The surface covered by this nanobody was a patch of exposed tryptophans and histidines, spread over strands and loops and edged by acidic side chains. It belonged to an MmcQ/YjbR family DNA-binding protein from Povalibacter. Every structure and every effect on binding described here was computed, and none was measured.

Target sequence: MIRTDEVIRLAMALPGTDEHDHWGHRGFRVGEHTYAVLWPVESIAILKLSQDDQHALLSMDPYTFTVDQWAEQGWTKVLLKGITSSDFADQLERAWRLVAPKSALKALDARRG

Starting nanobody: QVQLVETGGGLVQAGGSLRLSCAASGSISSVILYGWFRQAPGKEREFVATIDASSGSTYYADSVKGRFTISRDNGKNMVYLQMHSLKPEDTAIYYCAALTDLSRSSGNDADYWGQGTQVTVSS

Folding the sequences together gives this model.
Amino acid sequence: MIRTDEVIRLAMALPGTDEHDHWGHRGFRVGEHTYAVLWPVESIAILKLSQDDQHALLSMDPYTFTVDQWAEQGWTKVLLKGITSSDFADQLERAWRLVAPKSALKALDARRG
Amino acid sequence: QVQLVETGGGLVQAGGSLRLSCAASGSISSVILYGWFRQAPGKEREFVATIDASSGSTYYADSVKGRFTISRDNGKNMVYLQMHSLKPEDTAIYYCAALTDLSRSSGNDADYWGQGTQVTVSS
Repeated sequence: MIRTDEVIRLAMALPGTDEHDHWGHRGFRVGEHTYAVLWPVESIAILKLSQDDQHALLSMDPYTFTVDQWAEQGWTKVLLKGITSSDFADQLERAWRLVAPKSALKALDARRG
Repeated sequence: QVQLVETGGGLVQAGGSLRLSCAASGSISSVILYGWFRQAPGKEREFVATIDASSGSTYYADSVKGRFTISRDNGKNMVYLQMHSLKPEDTAIYYCAALTDLSRSSGNDADYWGQGTQVTVSS
């Protein structure tokens, strides 16, 4: 289980991430591209993932990971009570990497050595 | 392309009720979220309510929660905003909006907007 305040902390730690209102929900973007949306009342996050990553998650844990008609765009719903903070952080970073500019990618890679 | 046409605006007394309608046409199968936004004179456009086009889940701005209801009639491609207990502060142009890609990065941004309908609440 991961709490909504930890989701926010993890997203804001990724280089270049900015938080914005996204139709009454909390959106996280880098540059001009939203890669995650947090629905805190519903305790879900929606991550923009590659189709390969999405397919793997849906097969592995269909309780935690679901999709709607947005599946073709990579948007993947994550039930926050069904995932650890560590696993969420990994998926969140993957979402961020899909849209992050090269300067942000280099900044994160430099931190990791 | 998605086209959105709002109707149902007008003048109403404080405490009154009004129902706004939005007719959606075109490539509506791609719509992820429908929503209502409003813009009062001299203010930025603000979020009012949204409905998920697939699940029907709804979400409301705090200022309207308990007074406004967003709903859909899928058979007629209609989105509604039922407004009760109206206040002078609800006076605004109300816009129907559609989002087809969650990558939109601004809370006031949508892929498609209607022309808007005026709601005026008098004391």

Numbering runs sequentially along each chain and follows no antibody scheme. At the outset, binder residues L33, F37, F47, A97, L99 and A110 gathered around target W23, while the binder's CDR3 loop made hydrogen bonds to target residues including H22, R29 and E32. Each variant was made from the current lead, initially this nanobody, and compared with it. All swaps refer to the binder.

## Variant 1: positions 54, 99 and 103

Introduced together, S54->F, L99->Q and S103->G were a predicted setback for binding. S54 in CDR2 had rested against target D68 and Q69, and L99 in CDR3 against W23, while S103 only grazed the target. The variant could not be placed reliably. Putting a polar amide where leucine met a tryptophan ring was one plausible cost.

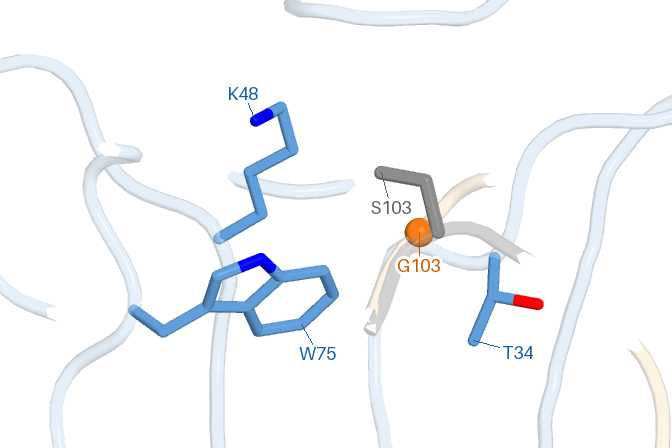
S103->G near target T34, K48 and W75, with the old side chain gray, the new one orange and target residues blue. The close-ups each come from a single predicted structure, whose polar contacts are dashed; the discussion ignores those that don't recur across predictions.

## Variant 2: positions 35 and 99

Following G35->D and L99->W, predicted binding was greatly reduced. Both positions bordered target W23, G35 lightly from CDR1 and L99 more closely. No dependable model of the complex emerged, but a carboxylate and a bulky ring may have been hard to accommodate beside that tryptophan.

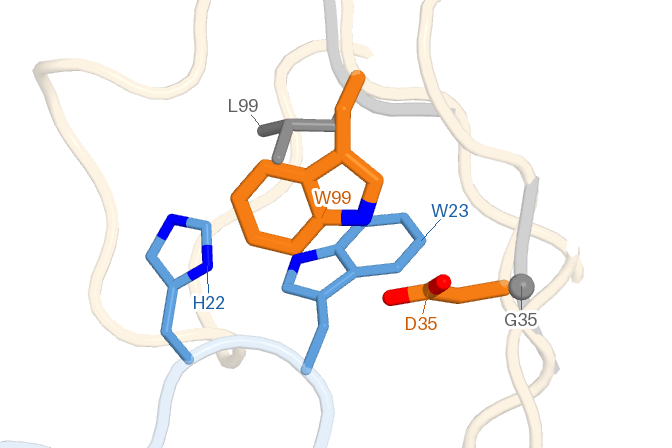
L99->W and G35->D near target H22 and W23, with the variant laid onto the earlier design's pose.

## Variant 3: positions 52 and 103

D52->I with S103->G rendered the binder more potent in the prediction. In CDR2, D52 had sat close to the like charge of target D68, whereas isoleucine lay against W39. Binder S55 gained a hydrogen bond to target E42, and S54 lost its contact with D68. Exchanging repulsion for nonpolar contact was the likeliest explanation, though the glycine, still peripheral, may have contributed. This variant became the current lead.

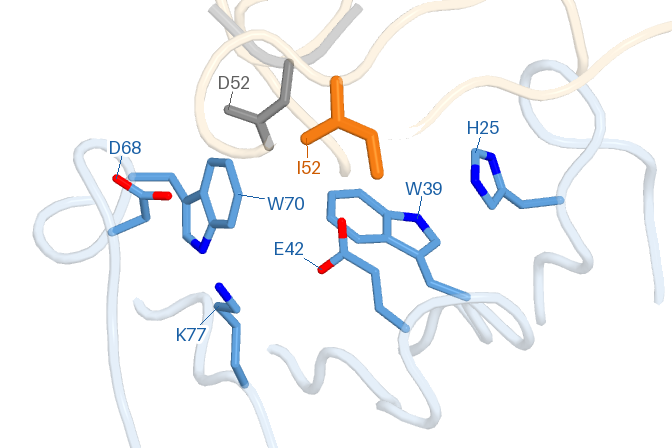
D52->I among target H25, W39, E42, D68, W70 and K77.

## Variant 4: positions 32, 33 and 55

The mutant carrying I32->V, L33->Y and S55->T was classed as affinity-enhancing by prediction. In CDR1, L33 had touched target W23 and W39; tyrosine kept both, reached H22 and H25, and hydrogen-bonded to W39. A ring tipped with a hydroxyl seemed well suited to neighbors that were both aromatic and polar. V32 added target W39 to its contact with W70, and T55 nestled against E42 while keeping the hydrogen bond. Binder N108 lost a bond to the target's W23 backbone. All three swaps were carried forward.

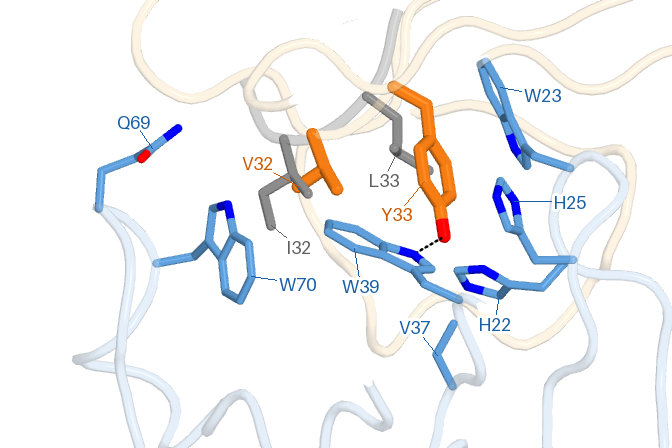
L33->Y and I32->V beside target H22, W23, H25, W39 and W70.

## Variant 5: positions 102 and 103

With L102->W and G103->L, the modelled interaction lost much strength against the current lead. L102 in CDR3 had fitted against target I46, W70 and W75, its backbone bonded to H22. Tryptophan touched more residues, adding H22 and W39, but lost that bond, while L103 met target K48. The extra bulk may have shifted the loop out of register.

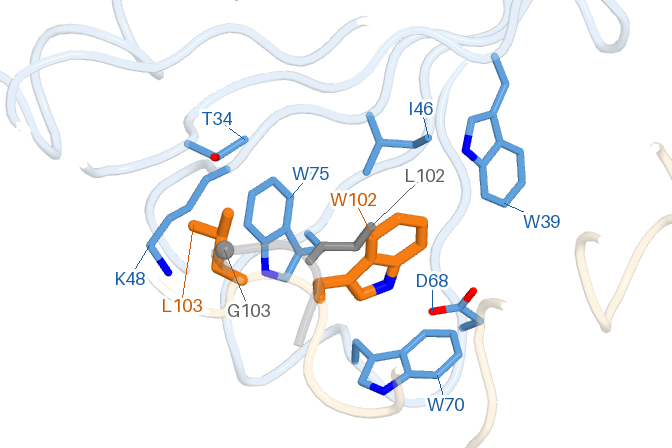
L102->W and G103->L near target I46, K48, W70 and W75.

## Variant 6: positions 33, 50 and 107

Introduced into the current lead, Y33->T, T50->S and G107->L were expected to set binding back. Threonine retained only target W23 from the tyrosine's network, giving up H22, H25 and W39. S50 gained a hydrogen bond to the target's W23 backbone and L107 reached D21, but these apparently could not make up for the missing ring.

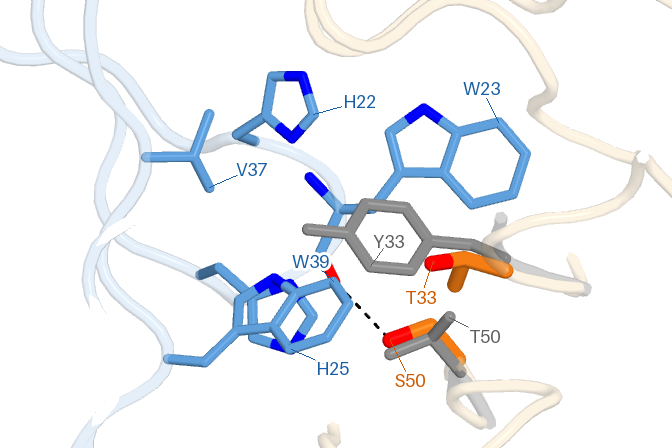
Y33->T and T50->S near target H22, W23, H25 and W39.

## Variant 7: positions 32 and 105

Following V32->H and S105->D, computed binding was reduced. Histidine kept target W70 but let go of W39. S105 in CDR3 had bonded through its backbone to target H20 and R29, and also to the backbone of E32. Aspartate made none of these bonds and formed no salt bridge with R29, perhaps because the acidic D21 and E32 were nearby.

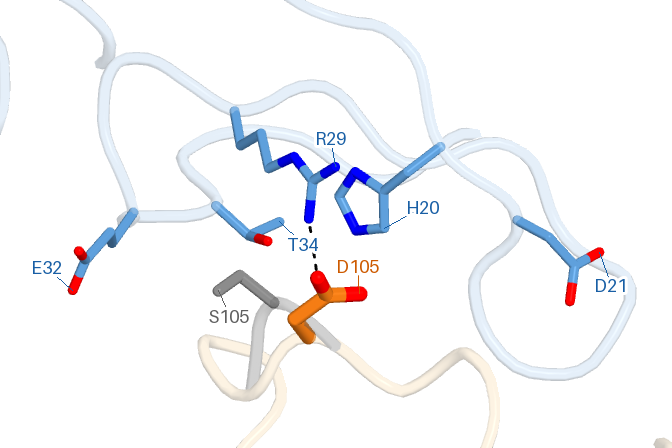
S105->D near target H20, D21, R29 and E32.

## Variant 8: positions 32, 59 and 97

V32->S, Y59->W and A97->L rendered the binder far less potent in the model. S32 traded target W39 for a backbone bond to Q69, and L97 met W23 as alanine had. In CDR2, Y59 had covered target G24 and H25, whereas tryptophan lay against H25, W39 and E42. Binder Y33 and I52 both lost target H25, and T50 lost W23, suggesting that the larger side chains had displaced their neighbors.

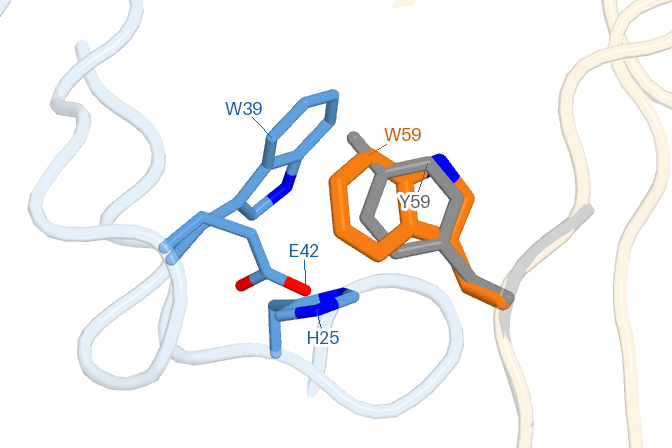
Y59->W near target H25, W39 and E42, with the old binder laid onto the new pose.

## Variant 9: positions 50 and 101

The T50->I, D101->G mutant was predicted to be strongly affinity-reducing. T50 in CDR2 had touched target W23, while D101 in CDR3 only brushed Q73. With no trustworthy placement for the variant, the cause stayed open: isoleucine might have crowded W23, or glycine might have loosened the loop.

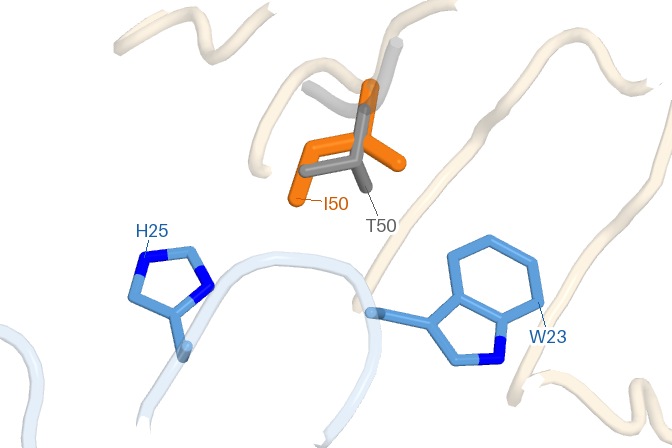
T50->I near target W23 and H25.

## Variant 10: positions 32 and 107

With V32->I and G107->Q, the interaction kept roughly the predicted strength of the current lead. Isoleucine reached target W39 and W70 just as valine had. Glutamine added a hydrogen bond to target D21, where glycine had made only glancing contact, but such a bond may gain little over one to water. Neither swap was kept.

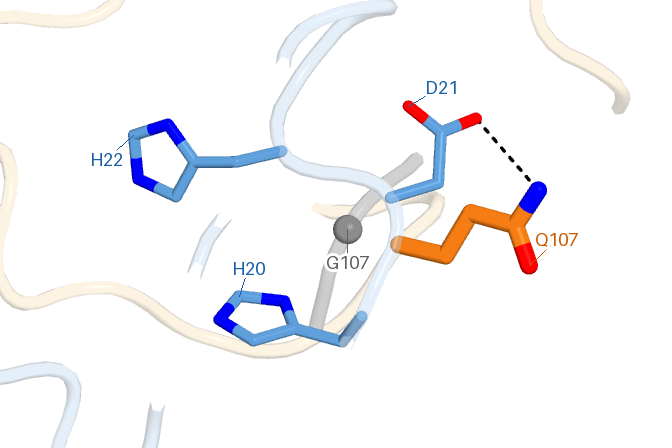
G107->Q near target H20, D21 and H22.

## Variant 11: positions 33 and 107

Introduced as a pair, Y33->W and G107->T were a large setback for modelled binding. The complex could no longer be predicted with confidence. Y33 had fitted among target H22, W23, H25 and W39, and tryptophan, broader and without the hydroxyl, may not have matched that space. An effect of the branched threonine on CDR3 could not be excluded.

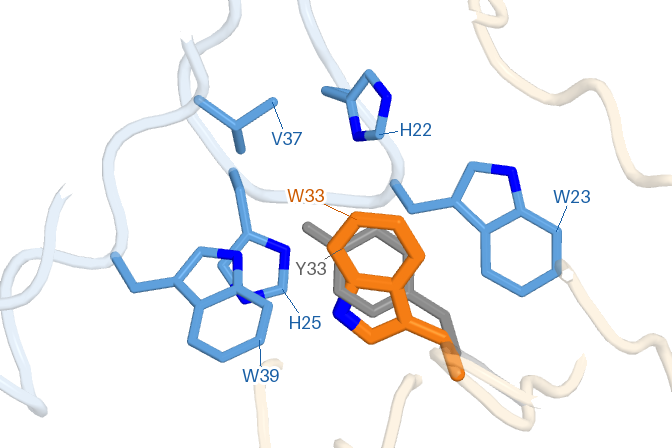
Y33->W among target H22, W23, H25 and W39.

## Variant 12: positions 34 and 99

Following Y34->N and L99->F, expected binding was reduced. Position 34 only skirted target W23 before and after. Phenylalanine kept W23 and added H22, while binder Y33 gained a bond to target H22 and V32 lost W39. These contacts did not clearly explain the decline; removing the tyrosine may have weakened the nanobody's own structure.

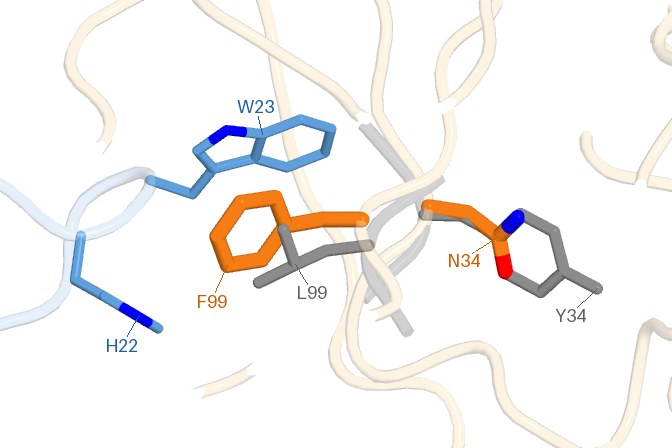
L99->F and Y34->N near target H22 and W23.

## Variant 13: positions 59, 99 and 108

Y59->G, L99->F and N108->V rendered the binder much less potent by prediction, and left it without a credible pose. Glycine removed the ring that had covered target G24 and H25, while N108 had scarcely met D21. Since F99 had still allowed a pose in the previous variant, the loss of Y59 was a reasonable suspect.

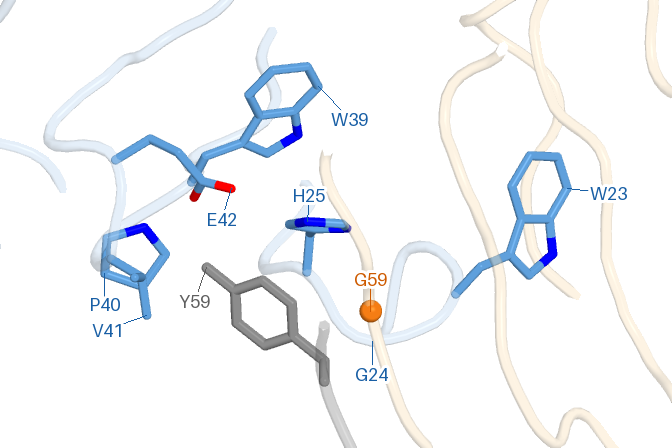
Y59->G near target W23, G24, H25 and V41.

## Variant 14: positions 57 and 105

The mutant with S57->D and S105->L was computed to be affinity-reducing. S57 in CDR2 had hydrogen-bonded to target E42, and aspartate replaced that bond with a like charge. Leucine kept contact with target E32 but lost the serine's bonds to H20, R29 and E32. Either swap could have accounted for the decline.

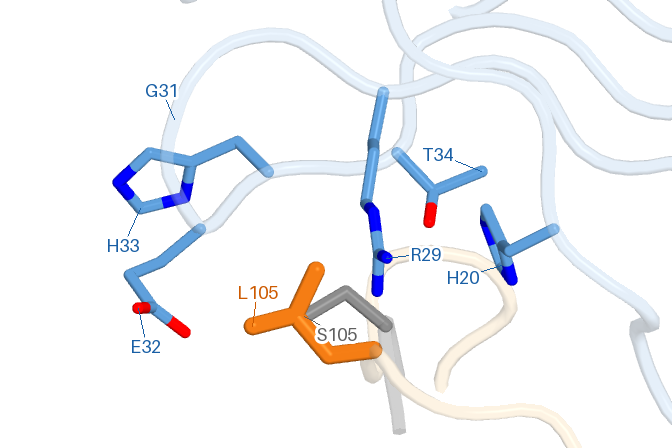
S105->L near target H20, R29 and E32.

## Variant 15: positions 30 and 102

With S30->N and L102->I, the predicted interaction gained strength over the current lead. Isoleucine preserved the backbone bond to target H22 and the contacts with I46, W70 and W75, while N30 in CDR1 only brushed Q69 and W70. Elsewhere, binder Y33 bonded to target H22, G107 formed a backbone-to-backbone bond with D21, and V32 lost W39. The swapped residues' own contacts did not explain the gain, which may have come from a subtle resettling of CDR3. This variant became the current lead.

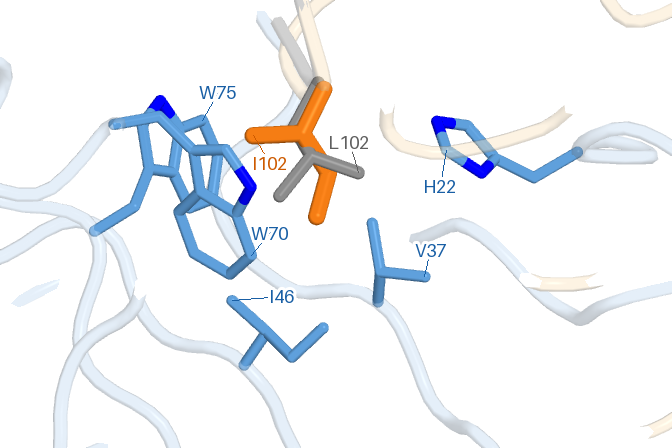
L102->I among target H22, V37, I46, W70 and W75.

## Variant 16: positions 30 and 105

Introduced into this binder, N30->P and S105->W were a setback for computed binding. Proline settled against target Q69. Tryptophan lay along target R29 and E32 but gave up the serine's hydrogen bonds, as aspartate and leucine had. That turn of CDR3 seemed to need a small residue to bring its backbone close.

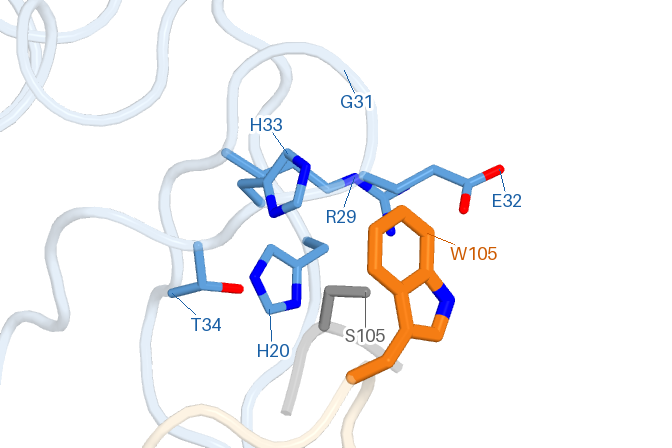
S105->W near target H20, R29 and E32.

## Variant 17: positions 30 and 35

Following N30->F and G35->S, modelled binding was sharply reduced. Phenylalanine leaned on target Q69, and serine pressed against W23, which glycine had hardly reached. Binder D109 lost its backbone bond to that tryptophan, and T50 exchanged close contact with it for a hydrogen bond. Together with the earlier aspartate, this suggested little room for a side chain at position 35, though neither swap was tried alone.

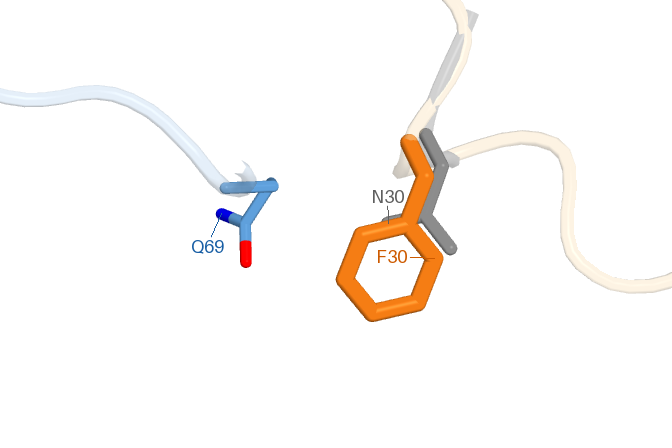
N30->F beside target Q69.

## Variant 18: positions 100 and 104

T100->D and R104->K rendered the binder less potent in the calculation. Position 100 made no lasting target contact before or after, and position 104 stayed at the fringe of target H20, H22 and T34. Binder G107 lost its backbone bond with target D21 and T55 loosened against E42, so any effect was probably indirect.

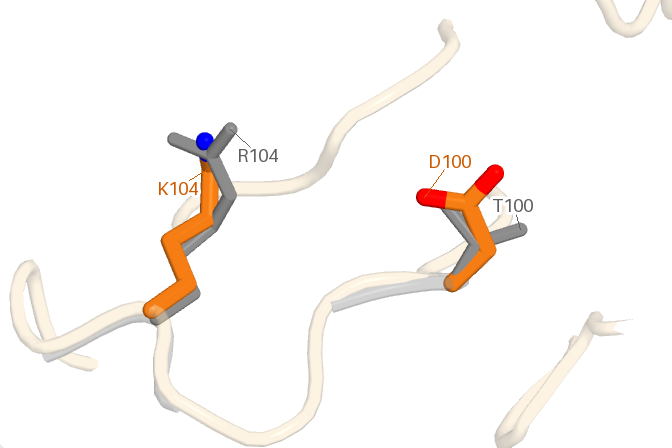
R104->K and T100->D, with no target residue close enough to be drawn.

## Variant 19: positions 29 and 30

The S29->I, N30->L mutant was classed as about affinity-neutral by prediction. In CDR1, isoleucine replaced the serine's backbone bond to target Q69 with side-chain contact, while leucine remained as peripheral as asparagine. Binder I102 also reached target V37. The exchanges apparently balanced out, and the swaps were not kept.

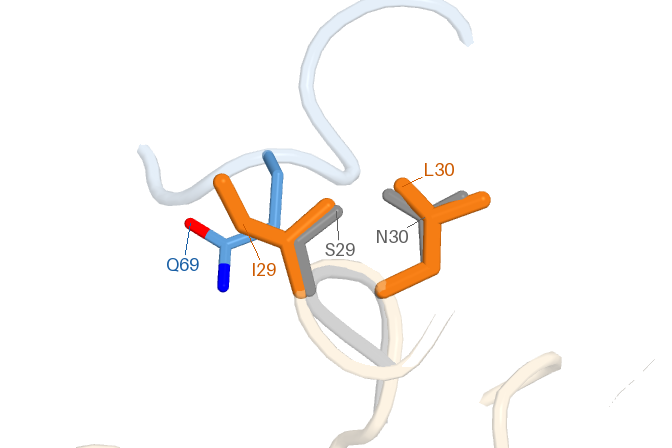
N30->L and S29->I beside target Q69.

## The resulting design

Variant 15 was the best overall, carrying S30->N, I32->V, L33->Y, D52->I, S55->T, L102->I and S103->G. Its predicted binding was far better than that of the starting nanobody, though its interface was modelled with only moderate confidence.

Final sequence: QVQLVETGGGLVQAGGSLRLSCAASGSISNVVYYGWFRQAPGKEREFVATIIASTGSTYYADSVKGRFTISRDNGKNMVYLQMHSLKPEDTAIYYCAALTDIGRSSGNDADYWGQGTQVTVSS

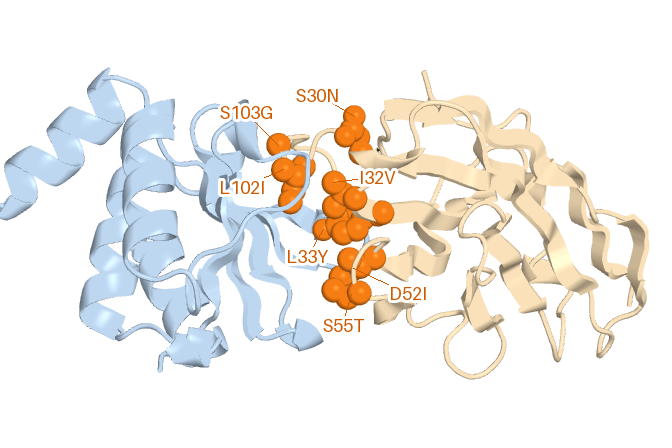
The whole final complex, with the target pale blue, the binder pale orange and side chains differing from the start as orange spheres.

Because swaps always came in groups, preferences at single positions remained inferences. The predictions favored enclosing target W23 with binder F37, F47, T50, A97, L99 and A110, leaving G35 without a side chain. They favored tyrosine at binder position 33, to contact and hydrogen-bond with target H22, H25 and W39, and tyrosine at 59 over H25. Branched aliphatic residues suited binder position 32 against target W70, position 52 against H25 and W39, and position 102 against I46, W70 and W75. Small hydroxyl-bearing residues suited binder positions 55 and 57, facing target E42, and position 105, whose backbone bonded to H20 and R29.

The predictions argued against acidic side chains facing target D68 or E42, added bulk around W23, and tryptophan at binder positions 33, 59, 99, 102 or 105. Extra contact was generally not favored when it came at the price of the hydrogen bonds made by the CDR3 backbone.